Antibody Fv design against Acidiferrobacter acylphosphatase

The target is acylphosphatase from Acidiferrobacter, possibly a single domain of it: MGLREEAMGCVRLTVTGTVQGVGFRAYVRDEARRLFITGWVRNRANGSVEVLACGPETALEALTERIAKGPAGAQVMGLEREMADEGRVPESFLVRYDEI

The starting Fv, numbered sequentially along each chain, is: VH: DVQLQESGPSLVKPSQTLSLTCSVTGDSIGNDQWSWIRKFPGNRLEYMGFVASDGSTDYNPSLKSRISITRDTSKNQYYLDLNSVTTEDTATYYCANGSLQYWGQGTLVTVSA VL: DIVLTQSPATLSVTPGNSVSLSCRASQSVLKFLHWYQQKSHESPRLLIKYASIRNSGIPSRFSGSGSGTDFTLSINSVETEDFGMYFCQQLYEDLITFGGGTKLEIK

Computed backbone of the complex, before any changes:
């Protein structure tokens, strides 16, 4: 029997506040890539930012804390985290430009 | 795949500026953070700092008065400038991406009169 | 700054035997610890992420364990290509720091 491994999974984050037009998506991509997290980030029509993040649980917790802090110029007013059941785990982390 | 290659002089005189270039292929430097790390004689590694995808920087506090990391997205290159070097800055210098998964081959820089 | 202390500084081993390398942090880094191998004339190679997750392409004879302050890299049945330097790295604090390294050499 081996040692306990770090759990892997996916979460979906919804970020509200002054988070669009302030470099938030690039900030999230940089932090996610640094943490070996795959997924995507996109703007939503309601002014929020949506993140899908897949990786080790320790990394996902760290990314959540970084997102709550945000880049200079952003003001995070709310952050909602949900478990995501991703059928195919993304291979990289991308900024998405599709509207919803 | 992402590849990184350091270039620059191998010999720098004390009090001068050490200037290095990292050329990146396989990804745009606008898509990640990009780091400089150095390894001293005796195998001690020191993280020097990074430039983020938005051009902002974060530096090791021990170097903050002397270091500058910049980039040129049109050339897909980023740069290290280390001012006022002494012989204690003799090291092998590496460029690497933000996660430190992809490293250049390293370039030895000797600081000597 | 978080200081990472690696021991032993040098470890001599006959190929085929197993070894363990230690990394101790001056304060808890949770599981924010990576392991690297650096062979002569090569750049560092990422082996283990987050204390225990093998990086893609890393042989199963490499494994990592620990959390908090005490971490171990294990190499089962050392092969001749495994000789070189091994470094631990923490990313818990904003400033990344590395351990002083363990040199793995042939006995």

All structures here, and all gains, losses and neutral effects, are computational estimates rather than measurements.

Step 1, heavy-chain Gln101→Glu in CDR-H3, is predicted to be harmful. Both side chains rest against target Phe36, but contacts disappear elsewhere, including the salt bridge from heavy-chain Asp27 to target Arg33. A negative charge probably sits poorly beside the nonpolar ring. The starting design remains the parent sequence, on which each step builds until a variant improves on it.

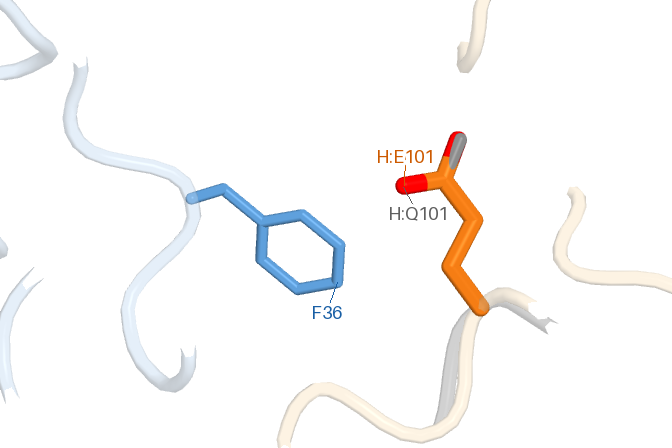
Heavy-chain Gln101→Glu beside target Phe36, with the old side chain gray, the new one orange and target residues blue. Throughout, dashed lines are the polar contacts of just the one model drawn; the text goes by what most predictions agree on, which may be fewer bonds.

Step 2 pairs heavy-chain Ser53→Thr with light-chain Ile53→Leu, and the predicted effect is harmful. In CDR-H2, threonine keeps serine's hydrogen bonds to target Asp30 and adds packing there. In CDR-L2, leucine meets target Glu6 and Pro56 as isoleucine does. However, heavy-chain Gly30 and Asn31 lose their hydrogen bonds to target Arg29, perhaps because the added methyl shifts the neighboring loop.

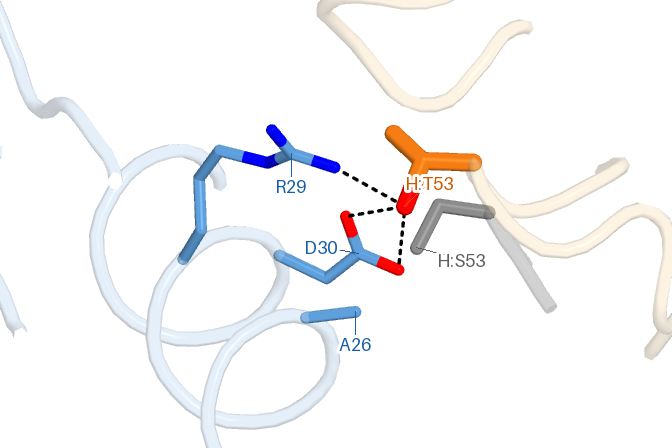
Heavy-chain Ser53→Thr with target Ala26, Arg29 and Asp30.

Step 3 combines heavy-chain Asn31→Tyr and Ser99→Thr, which are predicted to be very harmful together. In the parent sequence, Asn31 of CDR-H1 hydrogen-bonds to target Arg29 and Arg33, while Ser99 of CDR-H3 lies against target Arg34 and Phe36. The variant cannot be placed reliably, so its contacts are unknown. Either larger side chain might crowd the target.

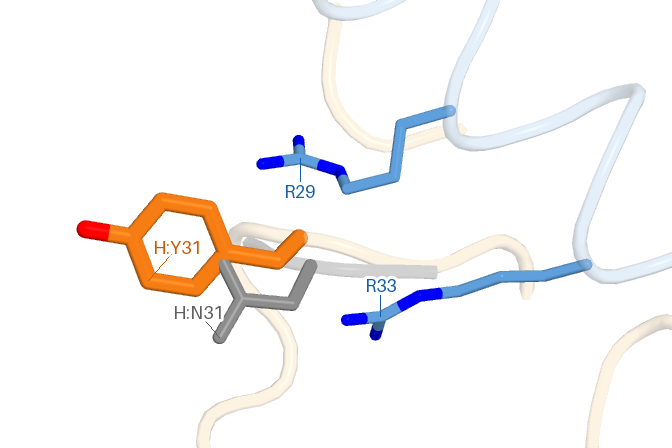
Heavy-chain Asn31→Tyr, overlaid on the parent pose, with target Arg29 and Arg33.

In step 4, heavy-chain Ser53→Asn with light-chain Leu91→Tyr is predicted to be strongly harmful. Serine's hydroxyl suits the carboxylate of target Asp30, and Leu91 in CDR-L3 only grazes target Arg34 and Leu35. Both replacements need more room, but with no dependable model of the complex, neither can be singled out.

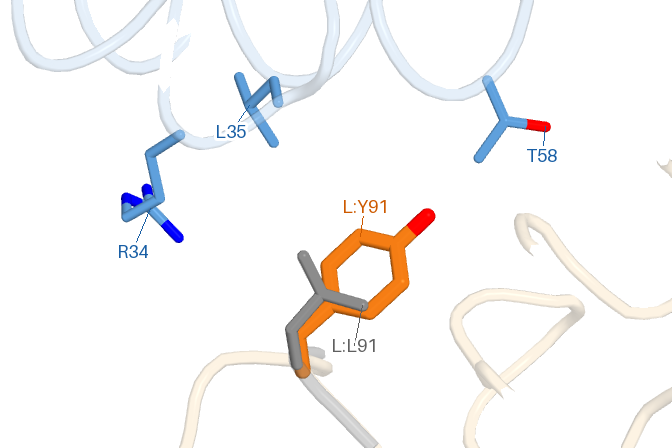
Light-chain Leu91→Tyr, overlaid on the parent pose, with target Arg34, Leu35 and Thr58.

Step 5 makes heavy-chain Ser99→Asp and light-chain Tyr50→Asn, a pair predicted to be very harmful. Tyr50 in CDR-L2 hydrogen-bonds to the backbone of target Leu35 and covers target Phe36, Pro56, Thr58 and Ala59. Asparagine is probably too small to replace it, and aspartate would bring a charge near target Phe36. The variant's position on the target is uncertain.

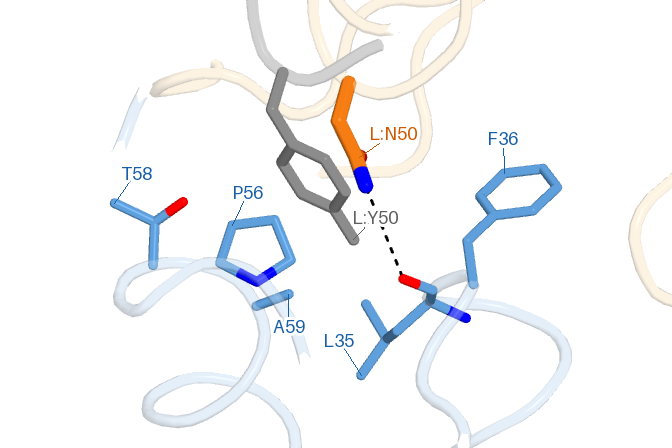
Light-chain Tyr50→Asn with target Leu35, Phe36, Pro56, Thr58 and Ala59.

For step 6, light-chain Ile53→Arg plus Leu91→Phe, the prediction is again very harmful. Arginine might pair with target Glu6, but it replaces a compact hydrophobic group lying against that residue and target Pro56. No trustworthy pose emerges. As in step 4, a ring at light-chain position 91 accompanies the loss, though never as the only edit.

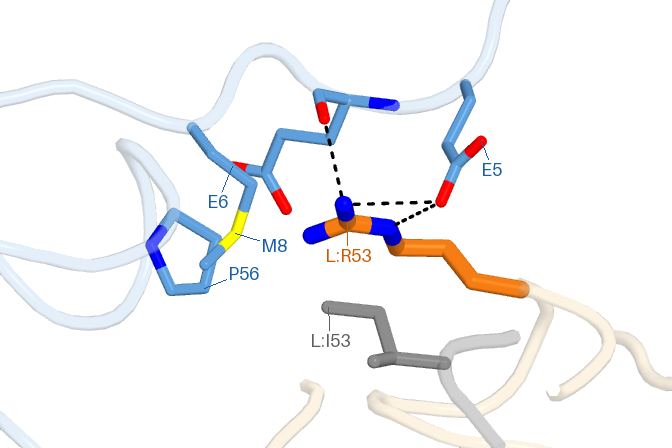
Light-chain Ile53→Arg with target Glu5, Glu6, Met8 and Pro56.

Step 7, heavy-chain Ser99→Leu alone, is predicted to be severely harmful. Leucine might seem a natural partner for target Phe36, yet the complex no longer settles into a clear arrangement. The space serine occupies beside target Arg34 and Phe36 appears to accept little else, which could also account for steps 3 and 5.

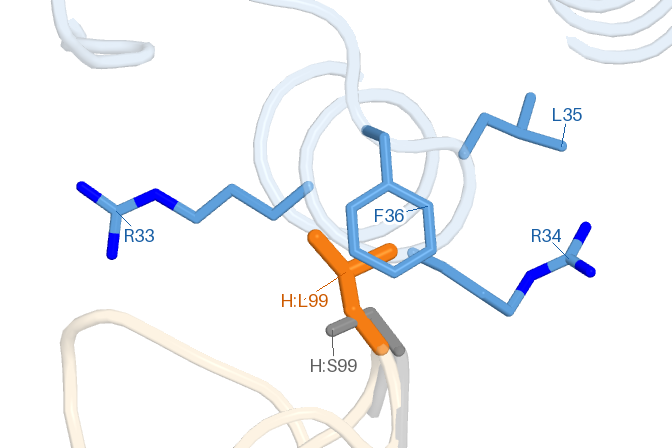
Heavy-chain Ser99→Leu, overlaid on the parent pose, with target Arg33, Arg34, Leu35 and Phe36.

Step 8 joins heavy-chain Ser99→Met to light-chain Lys31→His and is predicted to be very harmful. Lys31 in CDR-L1 only brushes target Glu6 and Thr58. The variant has no reliable placement, and given step 7, methionine is the likelier cause: although flexible, it is much bulkier than serine.

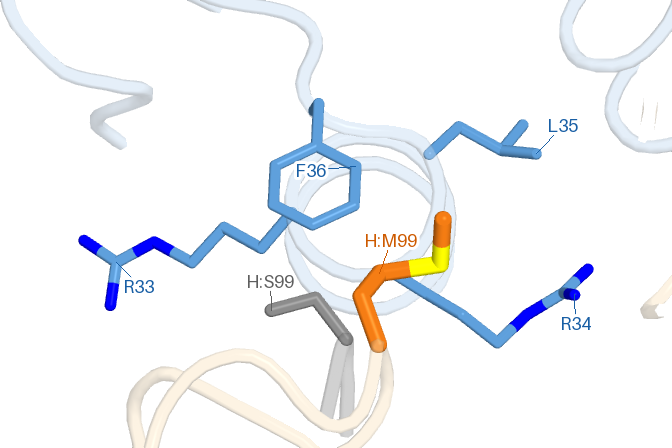
Heavy-chain Ser99→Met, overlaid on the parent pose, with target Arg33, Arg34, Leu35 and Phe36.

In step 9, light-chain Tyr50→Pro is predicted to be harmful. Proline still touches target Phe36, but gives up the hydrogen bond to target Leu35 and the packing on Pro56, Thr58 and Ala59. Light-chain Lys31, Ala51 and Leu91 pick up contacts with target Thr58, Glu6 and Arg34, respectively. These apparently do not make up for the broad ring and its hydroxyl.

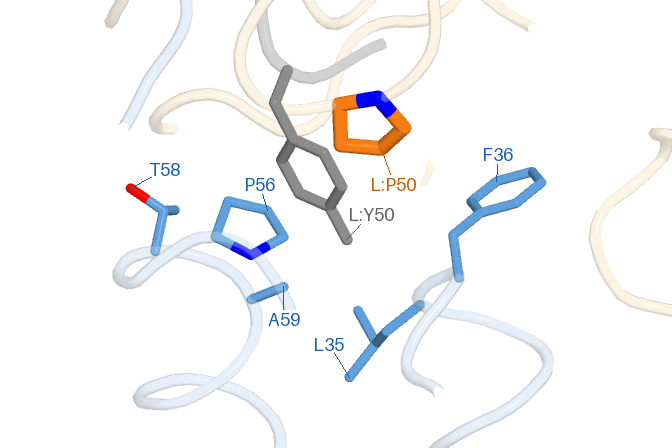
Light-chain Tyr50→Pro with target Leu35, Phe36, Pro56, Thr58 and Ala59.

Step 10 introduces heavy-chain Gln33→Tyr and Ser53→Glu, with a strongly harmful predicted effect. Both original residues contact target Asp30, Gln33 from CDR-H1 by packing and Ser53 by hydrogen bonding. Glutamate would replace a hydrogen-bond donor with a like charge facing that aspartate. Repulsion is plausible, although the variant's pose is too uncertain to show it.

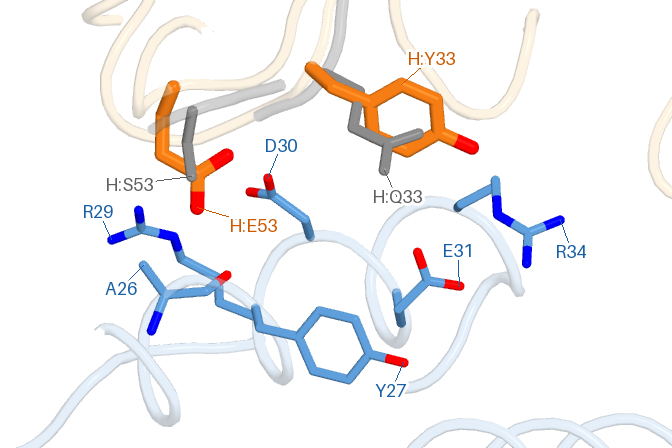
Heavy-chain Ser53→Glu and Gln33→Tyr, overlaid on the parent pose, with target Ala26, Tyr27, Arg29, Asp30, Glu31 and Arg34.

Heavy-chain Ser53→Trp and Gly98→Trp, in step 11, are predicted to be very harmful. Large indole rings replace the serine at target Asp30 and a CDR-H3 glycine that just reaches target Arg34. Either could obstruct the approach to the helix bearing those residues, and no credible complex results.

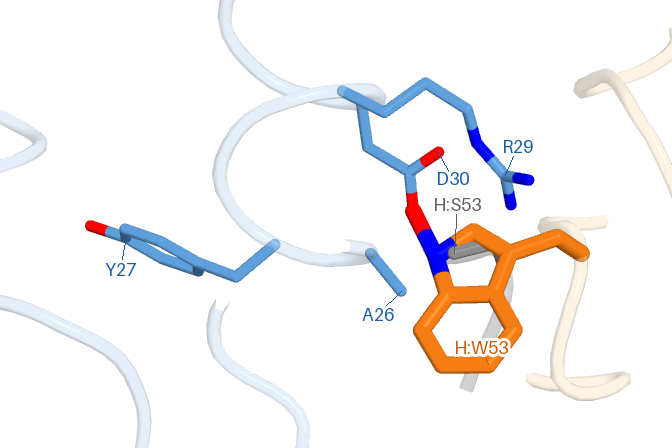
Heavy-chain Ser53→Trp with target Ala26, Tyr27, Arg29 and Asp30.

Step 12, heavy-chain Ser99→Thr with Gln101→Lys, is predicted to be very harmful too. Both original residues touch target Phe36, and the variant cannot be positioned with confidence. Threonine repeats an edit from step 3, suggesting that even an extra methyl may be too much, while lysine puts another kind of charge by the ring.

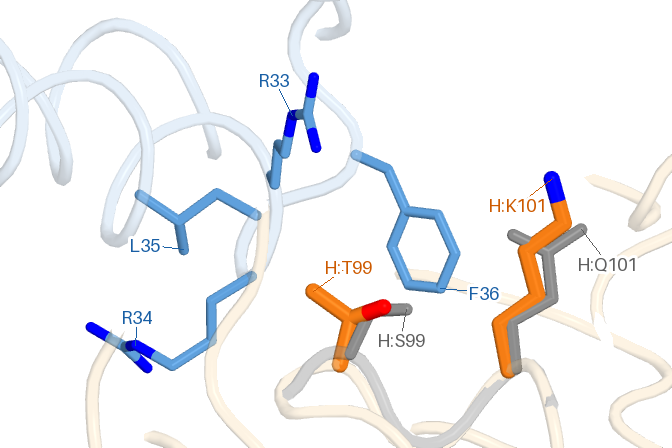
Heavy-chain Ser99→Thr and Gln101→Lys, overlaid on the parent pose, with target Arg33, Arg34, Leu35 and Phe36.

Step 13, heavy-chain Gln101→Leu, is predicted to be helpful. Leucine lies against target Phe36 just as glutamine does, so the gain probably comes from covering the ring with a nonpolar side chain instead of an amide. That also fits the losses seen with glutamate and lysine here. This variant becomes the parent sequence.

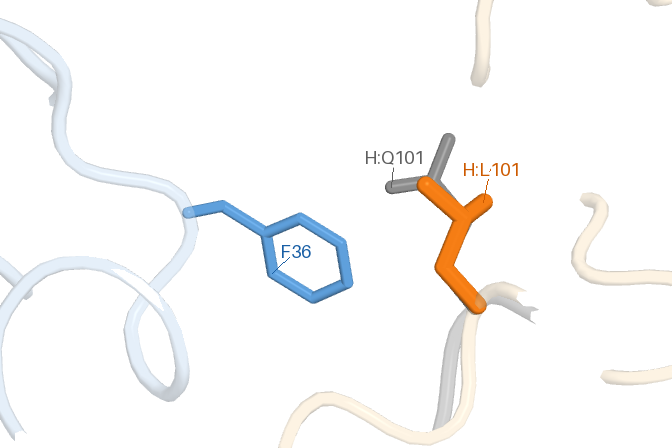
Heavy-chain Gln101→Leu with target Phe36.

In step 14, heavy-chain Gln33→Tyr with light-chain Leu30→Lys is predicted to be helpful. Where glutamine meets only target Asp30, tyrosine extends along Asp30, Glu31 and Arg34 and hydrogen-bonds to Glu31. Neither leucine nor lysine at the CDR-L1 position has a stable target contact. Tyrosine is therefore the likelier contributor, though it is not tested alone, and the loss in step 10 now points more toward Ser53→Glu. Both edits enter the parent sequence.

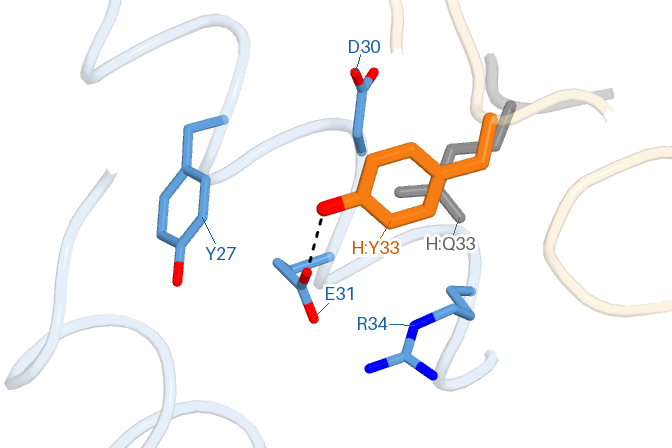
Heavy-chain Gln33→Tyr with target Tyr27, Asp30, Glu31 and Arg34.

Step 15 changes CDR-L3 through light-chain Leu91→Pro and Ile96→Tyr, and the predicted effect is helpful. Position 91 stays marginal, trading a faint contact with target Leu35 for one with Arg66. Tyr96 reaches target Arg34, whereas isoleucine has no lasting contact. Light-chain Asp94 also gains a salt bridge to that arginine, and heavy-chain Asn31 now packs against target Arg29. An aromatic ring suits arginine's flat charged group, but proline may contribute by reshaping the loop. Both edits are carried forward.

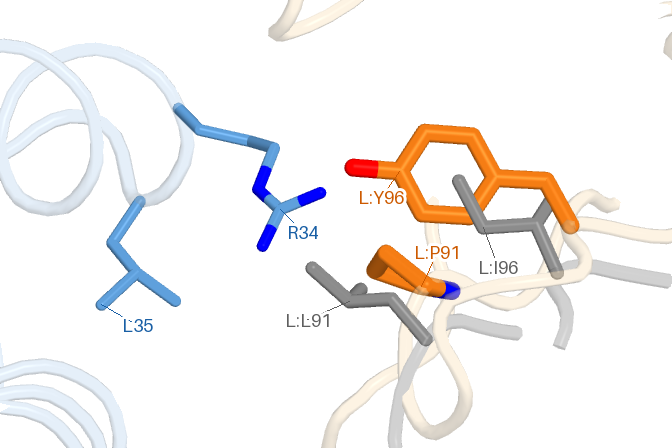
Light-chain Leu91→Pro and Ile96→Tyr with target Arg34 and Leu35.

Step 16, light-chain Asp94→Glu, is predicted to be harmless, with about the same outcome as the parent sequence. Either acid forms salt bridges with target Arg34 and Arg66, whose flexible side chains can presumably absorb the difference in length. Aspartate stays.

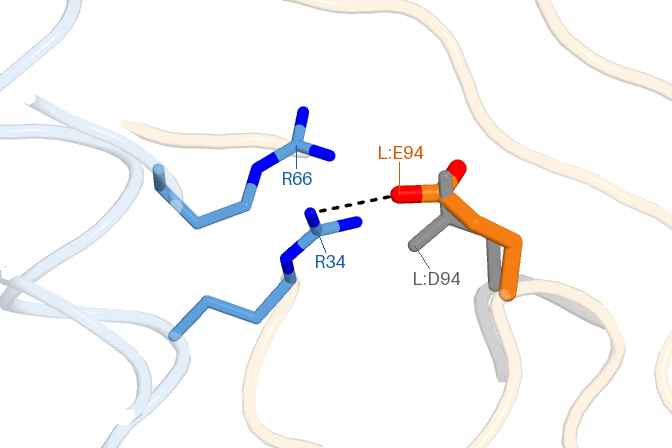
Light-chain Asp94→Glu with target Arg34 and Arg66.

In step 17, heavy-chain Asn31→Ser with light-chain Lys49→Trp is predicted to be harmful. Serine keeps the backbone hydrogen bonds to target Arg29 and Arg33 but loses the side-chain bond to Arg29. At the framework position, tryptophan keeps lysine's contact with target Phe36 and adds Met8 and Pro56. The missing bond or the added bulk could be responsible, and neither edit is kept.

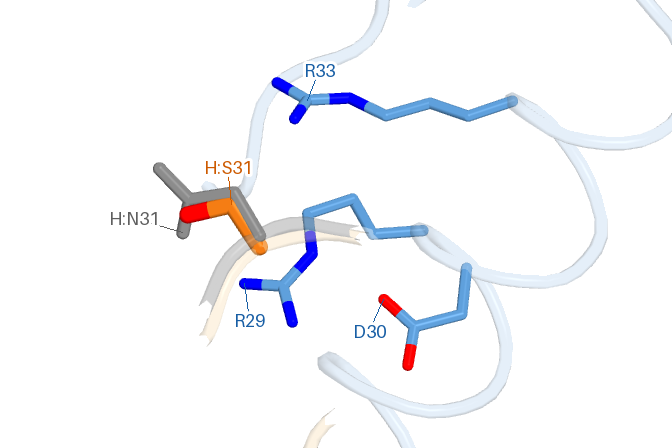
Heavy-chain Asn31→Ser with target Arg29, Asp30 and Arg33.

The best design is the one from step 15, with a confidently modelled interface and a large predicted improvement over the start. It carries heavy-chain Gln33→Tyr and Gln101→Leu, and light-chain Leu30→Lys, Leu91→Pro and Ile96→Tyr: VH: DVQLQESGPSLVKPSQTLSLTCSVTGDSIGNDYWSWIRKFPGNRLEYMGFVASDGSTDYNPSLKSRISITRDTSKNQYYLDLNSVTTEDTATYYCANGSLLYWGQGTLVTVSA VL: DIVLTQSPATLSVTPGNSVSLSCRASQSVKKFLHWYQQKSHESPRLLIKYASIRNSGIPSRFSGSGSGTDFTLSINSVETEDFGMYFCQQPYEDLYTFGGGTKLEIK

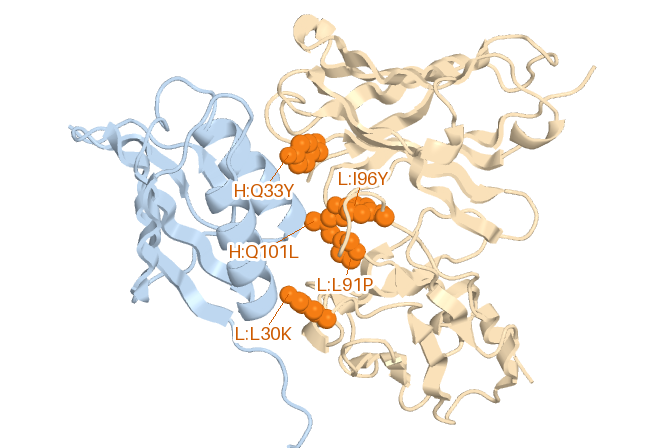
The final complex, with the target pale blue, the Fv pale orange and side chains that differ from the start as orange spheres.

The predictions favor a binder that encloses target Phe36 with nonpolar surface. Leucine suits heavy-chain position 101, and light-chain Tyr50 supplies both a broad ring and a hydrogen bond to the target backbone. Along the adjoining target helix, they favor polar partners: heavy-chain Asp27 for Arg33, Asn31 for Arg29, and the small hydroxyl of Ser53 for Asp30. Tyrosines at heavy-chain 33 and light-chain 96 meet target Arg34, the former also bonding to Glu31, and either acid at light-chain 94 links target Arg34 and Arg66.

The predictions disfavor charge at heavy-chain 101, loss of light-chain Tyr50, and every tested enlargement of heavy-chain Ser99. Larger residues at heavy-chain 53, replacements for heavy-chain Asn31 and aromatic rings at light-chain 91 also look unfavorable, although that evidence comes only from paired edits.